# Mutational analysis of a nanobody against a UrcA family protein

The nanobody covered a mostly helical surface of a UrcA family protein from Pseudoalteromonas, where aromatic and aliphatic side chains lay among polar and charged ones. All structures and binding outcomes described here were computed, and none was measured experimentally.

Target sequence: MKKMIILIASVISIGYYLNAKASQSSFKKETEVKTFSDIYYKIETSSVSIDEIIIGATEFALTMCADRSYQEALGNTVQSCNHHFKMTKDRCASYLIKNSQRFYKDKTKVTLLTERFINCVS

Starting nanobody: EVQLVESGGGLVQAGGSLRLSCAASGFTLSGGYSGWYRQAPGKQRVVVASIDFNGRLVYPDSVKGRFTISRDNAKNTVYLQMNSLKPEDTAVYYCAKGSFESPNGFHWGQGTQVTVSS

This is the structural model for those sequences.
Amino acid sequence: MKKMIILIASVISIGYYLNAKASQSSFKKETEVKTFSDIYYKIETSSVSIDEIIIGATEFALTMCADRSYQEALGNTVQSCNHHFKMTKDRCASYLIKNSQRFYKDKTKVTLLTERFINCVS
Amino acid sequence: EVQLVESGGGLVQAGGSLRLSCAASGFTLSGGYSGWYRQAPGKQRVVVASIDFNGRLVYPDSVKGRFTISRDNAKNTVYLQMNSLKPEDTAVYYCAKGSFESPNGFHWGQGTQVTVSS
């Protein structure tokens, strides 16, 4: 009876330990970058790819296109900004990819690359 | 924790001047987007001055020649010099900052009231 109870407790503890490790290692497998902010949080614990930098920079650039008063002050419309982005994004992305590393951990370099992409599509 | 704190608002007669300040903490203002926006009662928030990512200064026609945005990196502060103020400039003025060094991307201050009497 005692030995059976100890064995069951050990199996349960191992199961909880493994689940805890799995949960900890999945600190959010939200490694998927969708927004500008996702890059900031990811780079604290990992690196970001040049493709992820472009995804985040795209989200920021389109946010600026959606600012009607800002676009009007530039002599644009929301629609003309979106159109220009669509016409330039592939060339700008290709240029950035060809002239950069695949991965970055340095926030200053990520900021510079983001600004370079935004300037290219603007 | 990124904070933007506006100051320098108040009551001024038409034709007068005010200088707004936006002090940043929790990040450096050396680059990125800096902007001043205003919101009058019952209206949408609109840009009145900005410094974009390439350093270009942007003003809508309604304030061009009267308002000047500037940035002092040593003080980590963005300014809006407002001259020849008109009653239609009455609004809450907000500063905004956009950069990758901020966890929220775009940040807004709490606003400062500017009231221009005729």

Residues are numbered sequentially along each chain, not by an antibody scheme. At the start, the binding loops CDR1, CDR2 and CDR3 met the target around its Phe36, Phe60, Met64 and Glu115, while the framework reached target Asp67, Ser69, Tyr70 and Ala73.

## Variant 1

Binder asparagine 54 was mutated to glycine, glycine 98 to proline and asparagine 104 to threonine. The original residues grazed target Asn119, Phe60 and Ser37, respectively. Predicted affinity went down.

Pro98 packed against target Phe60, and target Tyr40 exchanged binder Pro103 for Phe100 as a partner. Thr104 made no lasting contact, but the loss could not be assigned to one mutation.

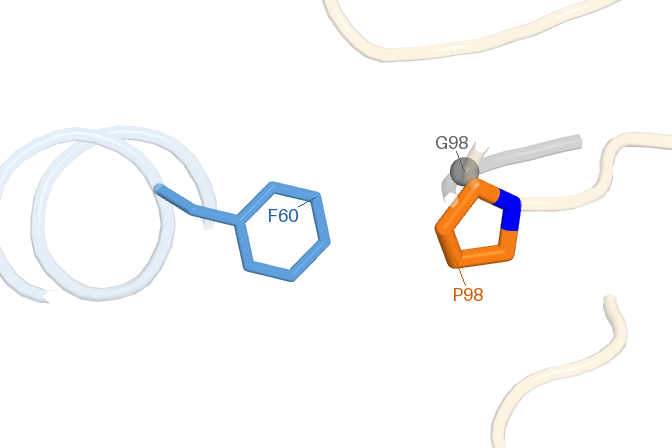
Glycine 98 to proline is shown beside target Phe60, with the old side chain gray, the new one orange and the target blue. Throughout, dashed lines are the polar contacts of just the one model drawn; the text goes by what most predictions agree on, which may be fewer bonds.

## Variant 2

The binder mutations were serine 30 to threonine, glycine 98 to proline and proline 103 to serine. Ser30 had no stable contact and Gly98 brushed target Phe60, whereas Pro103 lay against target Tyr40 and Tyr41 and had a backbone hydrogen bond to Ser37. Modelled binding was weaker than that of the starting design.

The binder shifted, and although Pro98 reached target Phe36 and Phe60, Ser103 disengaged. Losing the Pro103 contacts may have outweighed the new packing.

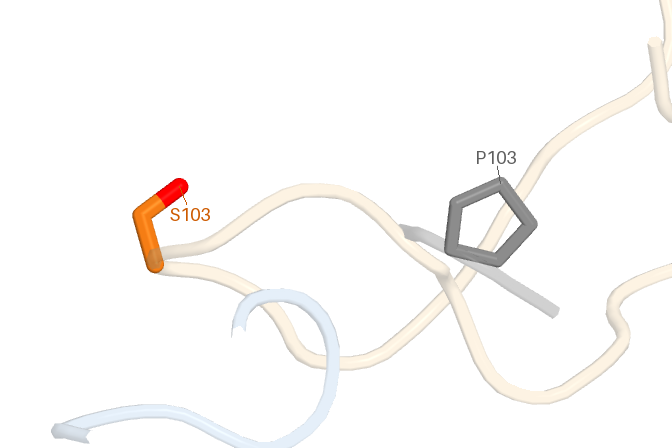
Proline 103 to serine is shown with the old binder laid onto the new pose and no target residue near enough to draw.

## Variant 3

In CDR3, glutamate 101, which lightly touched target Tyr40 and Thr111, was mutated to histidine. In the model, this appeared to leave the nanobody worse at binding.

His101 found no steady partner. The charge change may have mattered, but such marginal contacts did not explain the result.

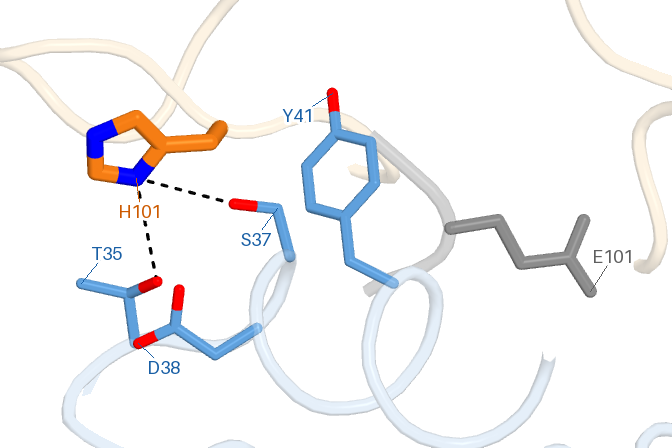
Glutamate 101 to histidine is shown with target Thr35, Ser37, Asp38 and Tyr41, the old binder laid onto the new pose.

## Variant 4

Binder arginine 56, at the edge of target Leu74, was mutated to phenylalanine, and proline 103, which engaged target Ser37, Tyr40 and Tyr41, to leucine. The effect was to reduce predicted binding sharply.

The nanobody could not be placed reliably. Leucine may have loosened a CDR3 turn held by proline, although either mutation could have been responsible.

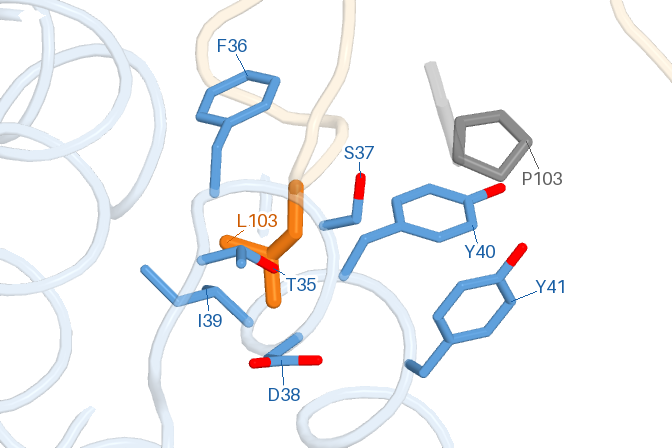
Proline 103 to leucine is shown on the earlier design's pose, with target residues Thr35 through Tyr41.

## Variant 5

In CDR2, asparagine 54 was mutated to tryptophan and arginine 56 to tyrosine. These residues had only skimmed target Asn119 and Leu74, respectively. With the starting design as the baseline, the pair greatly lowered computed affinity.

No dependable binding orientation emerged. Large rings may have fitted poorly in place of these peripheral polar side chains.

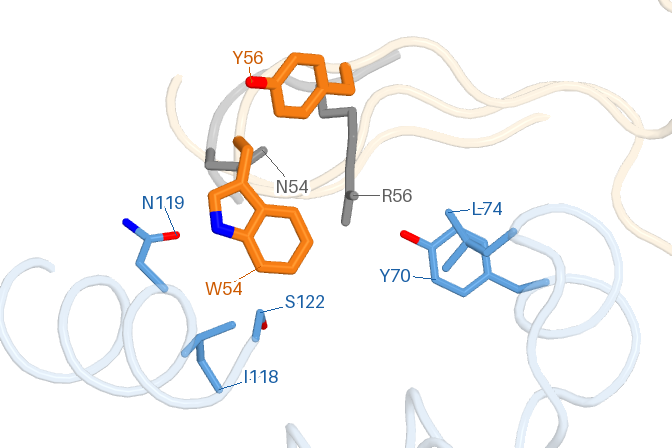
Asparagine 54 to tryptophan and arginine 56 to tyrosine are shown with target Tyr70, Leu74, Ile118, Asn119 and Ser122.

## Variant 6

In CDR3, phenylalanine 106, which rested on target Phe60 and Met64, was mutated to tryptophan. Predicted affinity stayed about the same, and the mutation was not kept.

Trp106 met the same target residues, suggesting that the site accepted a larger ring without benefiting from it.

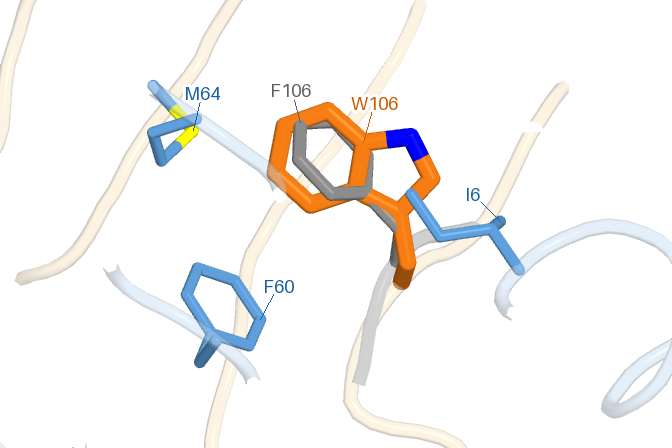
Phenylalanine 106 to tryptophan is shown with target Ile6, Phe60 and Met64, the old binder laid onto the new pose.

## Variant 7

In CDR3, glycine 98 was mutated to proline, serine 102 to alanine and phenylalanine 106 to proline. Gly98 grazed target Phe60, Ser102 grazed target Phe36 and Tyr40, and Phe106 covered target Phe60 and Met64. Modelled binding was much weaker than that of the starting design.

The complex was too uncertain to interpret. Proline at 106 removed an aromatic ring and constrained the backbone, a plausible cause that was not tested alone.

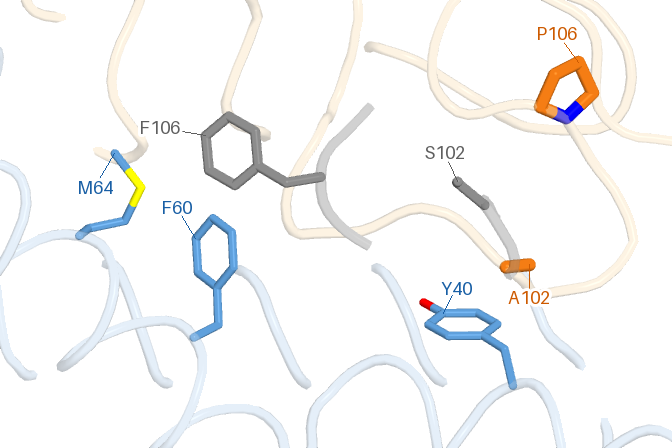
Serine 102 to alanine and phenylalanine 106 to proline are shown with target Tyr40, Phe60 and Met64.

## Variant 8

Binder aspartate 52 was mutated to tryptophan, phenylalanine 53 to isoleucine and proline 103 to tyrosine. Asp52 brushed target Tyr70, Phe53 packed against target Phe60, Glu115 and Ile118, and Pro103 met target Ser37, Tyr40 and Tyr41. In the model, the nanobody appeared far worse at binding.

It adopted no convincing pose, perhaps because contacts in CDR2 and CDR3 were disturbed together.

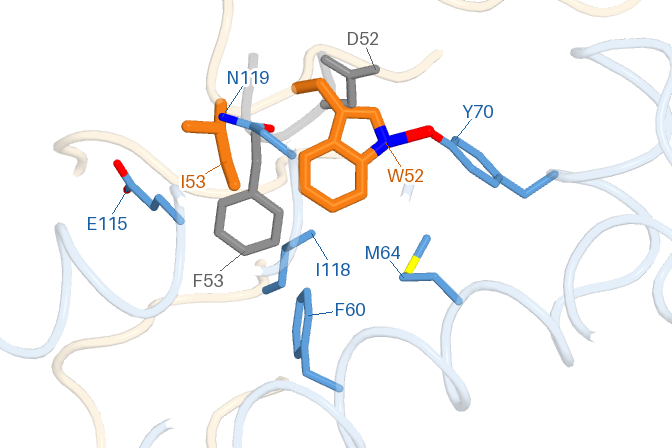
Aspartate 52 to tryptophan and phenylalanine 53 to isoleucine are shown with target Phe60, Met64, Tyr70, Glu115, Ile118 and Asn119.

## Variant 9

Binder asparagine 54 was mutated to serine, tyrosine 59 to methionine and serine 99 to isoleucine. The originals had slight contact with target Asn119, Ala73 and Phe36, respectively. The combined effect was to reduce predicted binding.

Ile99 packed against target Phe36 and Phe60, while Ser54 and Met59 remained marginal. These contacts did not account for the decline.

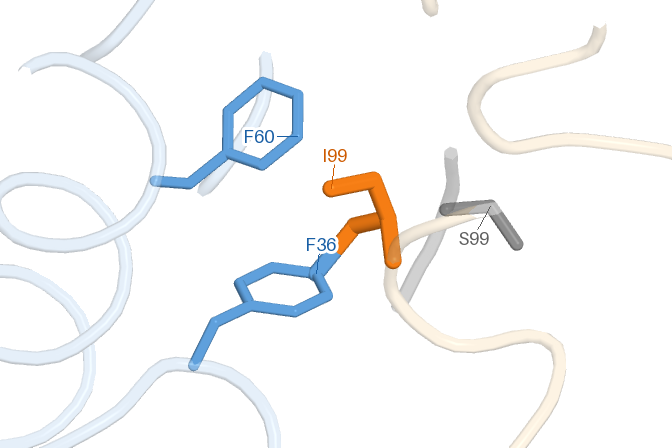
Serine 99 to isoleucine is shown with target Phe36 and Phe60.

## Variant 10

In CDR2, asparagine 54, bordering target Asn119, was mutated to tyrosine, and arginine 56, bordering target Leu74, to tryptophan. Against the starting design, these mutations lowered computed affinity substantially.

As in variant 5, the binder's placement was unreliable, again suggesting that paired aromatics did not suit this edge.

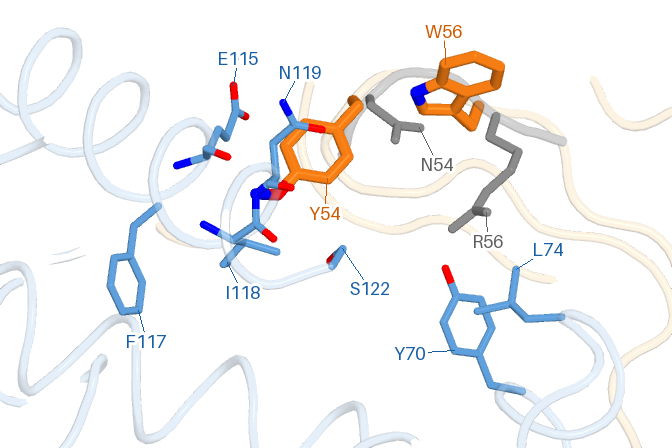
Asparagine 54 to tyrosine and arginine 56 to tryptophan are shown with target Tyr70, Leu74, Glu115, Phe117, Ile118, Asn119 and Ser122.

## Variant 11

In CDR3, phenylalanine 100 and phenylalanine 106 were each mutated to tyrosine. Phe100 lay against target Phe36, Ile39, Thr111 and Thr114, and Phe106 against target Phe60 and Met64. Predicted affinity went up, and this became the best design so far.

Tyr100 hydrogen-bonded to the backbone of target Lys107 and extended its packing to target Tyr40, Lys107 and Val110, leaving Thr114. Tyr106 kept target Phe60 and traded Met64 for a hydrogen bond to Asp67. The hydroxyls probably helped by adding polar bonds to ring packing, although their contributions were not separated here.

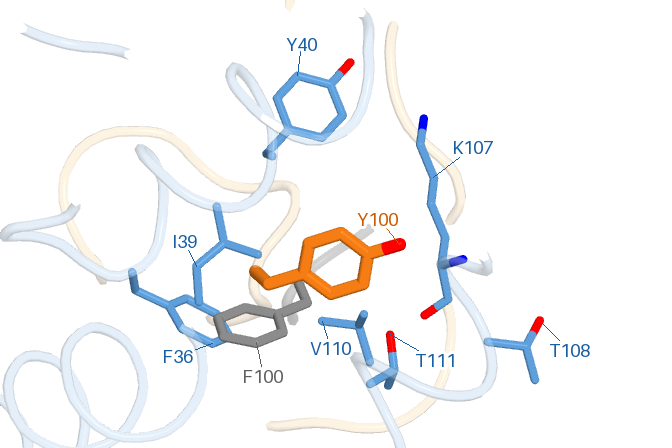
Phenylalanine 100 to tyrosine is shown with target Phe36, Ile39, Tyr40, Lys107, Thr108, Val110 and Thr111.

## Variant 12

In CDR1, leucine 29, which had no consistent target contact, was mutated to serine. Modelled binding was stronger than that of the best design so far, and Ser29 was carried forward with both tyrosines.

Ser29 hydrogen-bonded to target Glu115, replacing a backbone bond from binder Gly32, and binder Thr28 took over packing against target Lys107 from Tyr100. A small hydroxyl donor likely suited the carboxylate better than a hydrophobic side chain.

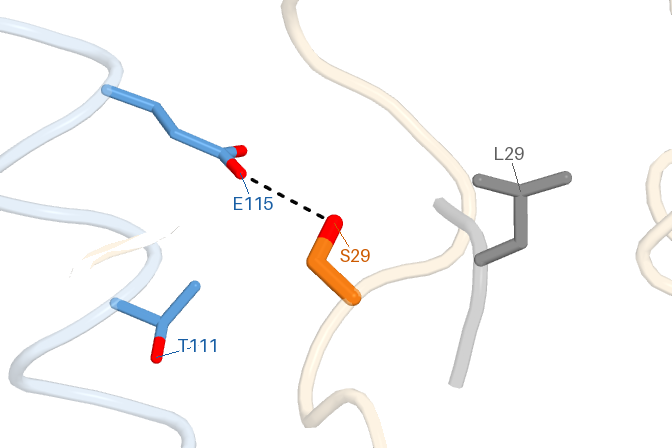
Leucine 29 to serine is shown with target Thr111 and Glu115, the old binder laid onto the new pose.

## Variant 13

Binder tyrosine 106, which contacted target Phe60 and hydrogen-bonded to Asp67, was returned to phenylalanine. In the model, this appeared to leave the nanobody far worse at binding, so Tyr106 stayed.

Phe106 lay against target Phe60 and Met64 without the Asp67 bond. Binder Thr28, Ser50 and Phe53 also lost packing, although Asn104 gained a backbone bond to target Ser37. Because only a hydroxyl was removed, its bond to target Asp67 probably helped seat the wider interface.

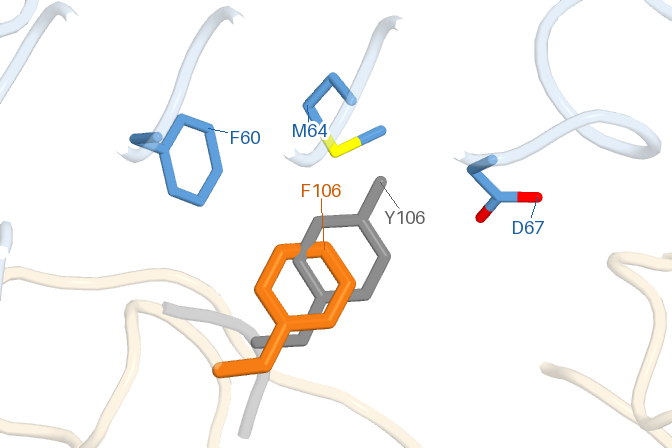
Tyrosine 106 to phenylalanine is shown with target Phe60, Met64 and Asp67.

## Variant 14

Binder glycine 31 was mutated to serine, tyrosine 33 to tryptophan and glycine 98 to proline. In CDR1, Gly31 grazed target Glu115 and Tyr33 rested on target Met64 and Tyr70; in CDR3, Gly98 brushed target Phe60. The effect was to improve predicted binding over the best design so far, and all three were kept.

Ser31 hydrogen-bonded to target Glu115, Trp33 retained its predecessor's partners, and Pro98 packed against target Phe36 and Phe60. Binder Phe27 reached target Tyr40 and Lys107, while Tyr100 lost target Ile39 and its Lys107 bond. The added bonding and packing may both have helped, but no mutation could be credited alone, and Pro98 had also appeared in weaker variants.

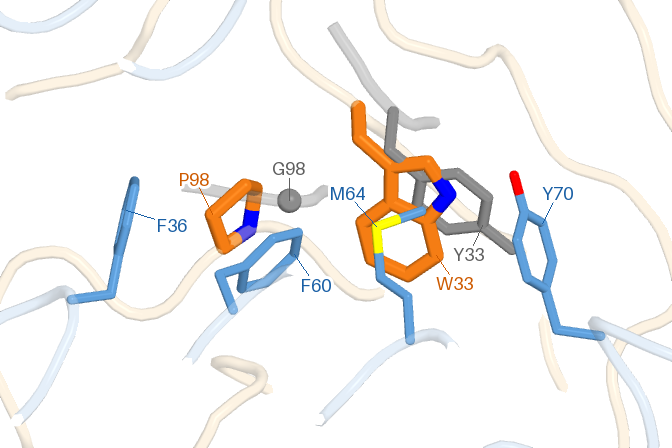
Tyrosine 33 to tryptophan and glycine 98 to proline are shown with target Phe36, Phe60, Met64 and Tyr70.

## Variant 15

In CDR3, tyrosine 100, now against target Phe36 and Tyr40, was mutated to phenylalanine, and proline 103, now against target Thr35, to serine. Relative to the best design so far, the pair lowered computed affinity.

Phe100 added packing with target Thr111 and Thr114, but Ser103 only skimmed target Ser37. Binder Phe27 lost its packing and Ser29 its bond to target Glu115, suggesting that the cost extended into CDR1.

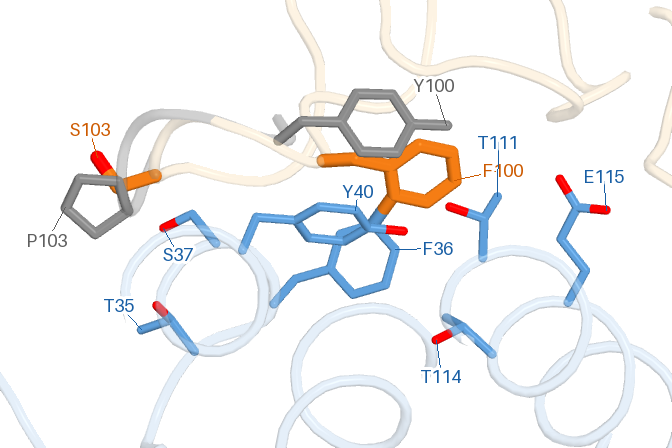
Tyrosine 100 to phenylalanine and proline 103 to serine are shown with target Thr35, Phe36, Ser37, Tyr40, Thr111, Thr114 and Glu115.

## Variant 16

Binder serine 31 was mutated to isoleucine, and tyrosines 100 and 106 to phenylalanine. Ser31 bonded to target Glu115, Tyr100 met target Phe36 and Tyr40, and Tyr106 lay against target Phe60 and Thr63 while bonding to Asp67. Predicted affinity went down.

Ile31 packed against target Phe36, Phe60 and Thr114, Phe100 engaged target Ser37 and Tyr40, and Phe106 covered target Phe60 and Met64. These contacts apparently did not compensate for the hydrogen bonds lost from binder positions 29, 31 and 106, or for the packing lost from Phe27.

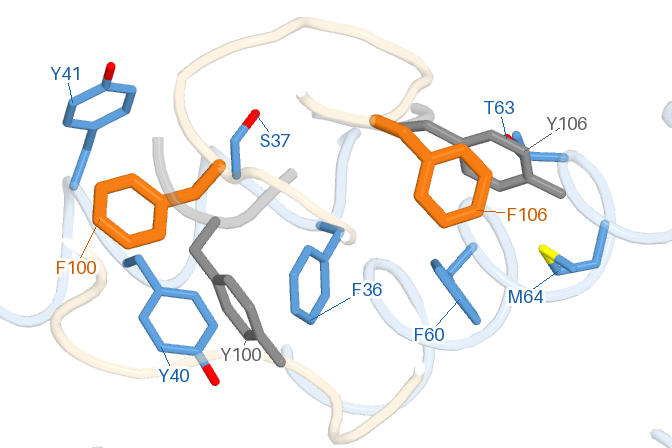
Tyrosines 100 and 106 to phenylalanine are shown with target Phe36, Ser37, Tyr40, Tyr41, Phe60, Thr63 and Met64.

## The best design

Variant 14 was best overall, with a confidently modelled interface and far stronger predicted binding than the start. Its new residues were Ser29, Ser31, Trp33, Pro98, Tyr100 and Tyr106.

Final sequence: EVQLVESGGGLVQAGGSLRLSCAASGFTSSSGWSGWYRQAPGKQRVVVASIDFNGRLVYPDSVKGRFTISRDNAKNTVYLQMNSLKPEDTAVYYCAKPSYESPNGYHWGQGTQVTVSS

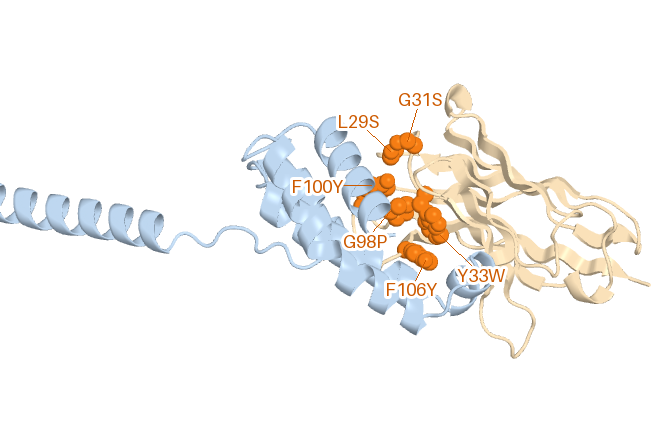
The final complex is shown with the target pale blue, the binder pale orange and the side chains that differ from the start as orange spheres.

## What this target wants from a binder

The predictions favored ring packing combined with hydroxyl donors for the target's carboxylates. Single mutations best supported binder Tyr106 for target Asp67 and binder Ser29 for target Glu115, which Ser31 also engaged.

In the favored design, binder Trp33, Phe53, Pro98 and Tyr100 covered the hydrophobic surface around target Phe36, Tyr40, Phe60, Met64 and Tyr70. Framework Tyr37 and Val47, never varied, added hydrogen bonds to target Asp67 and Ser69.

The predictions argued against removing the binder's Tyr106 hydroxyl or placing histidine at 101. Variants that replaced binder Pro103 or Asn54, or put an aromatic at 56, also fared worse, although those mutations were never tested alone. Added hydrophobic contact did not reliably improve predicted binding.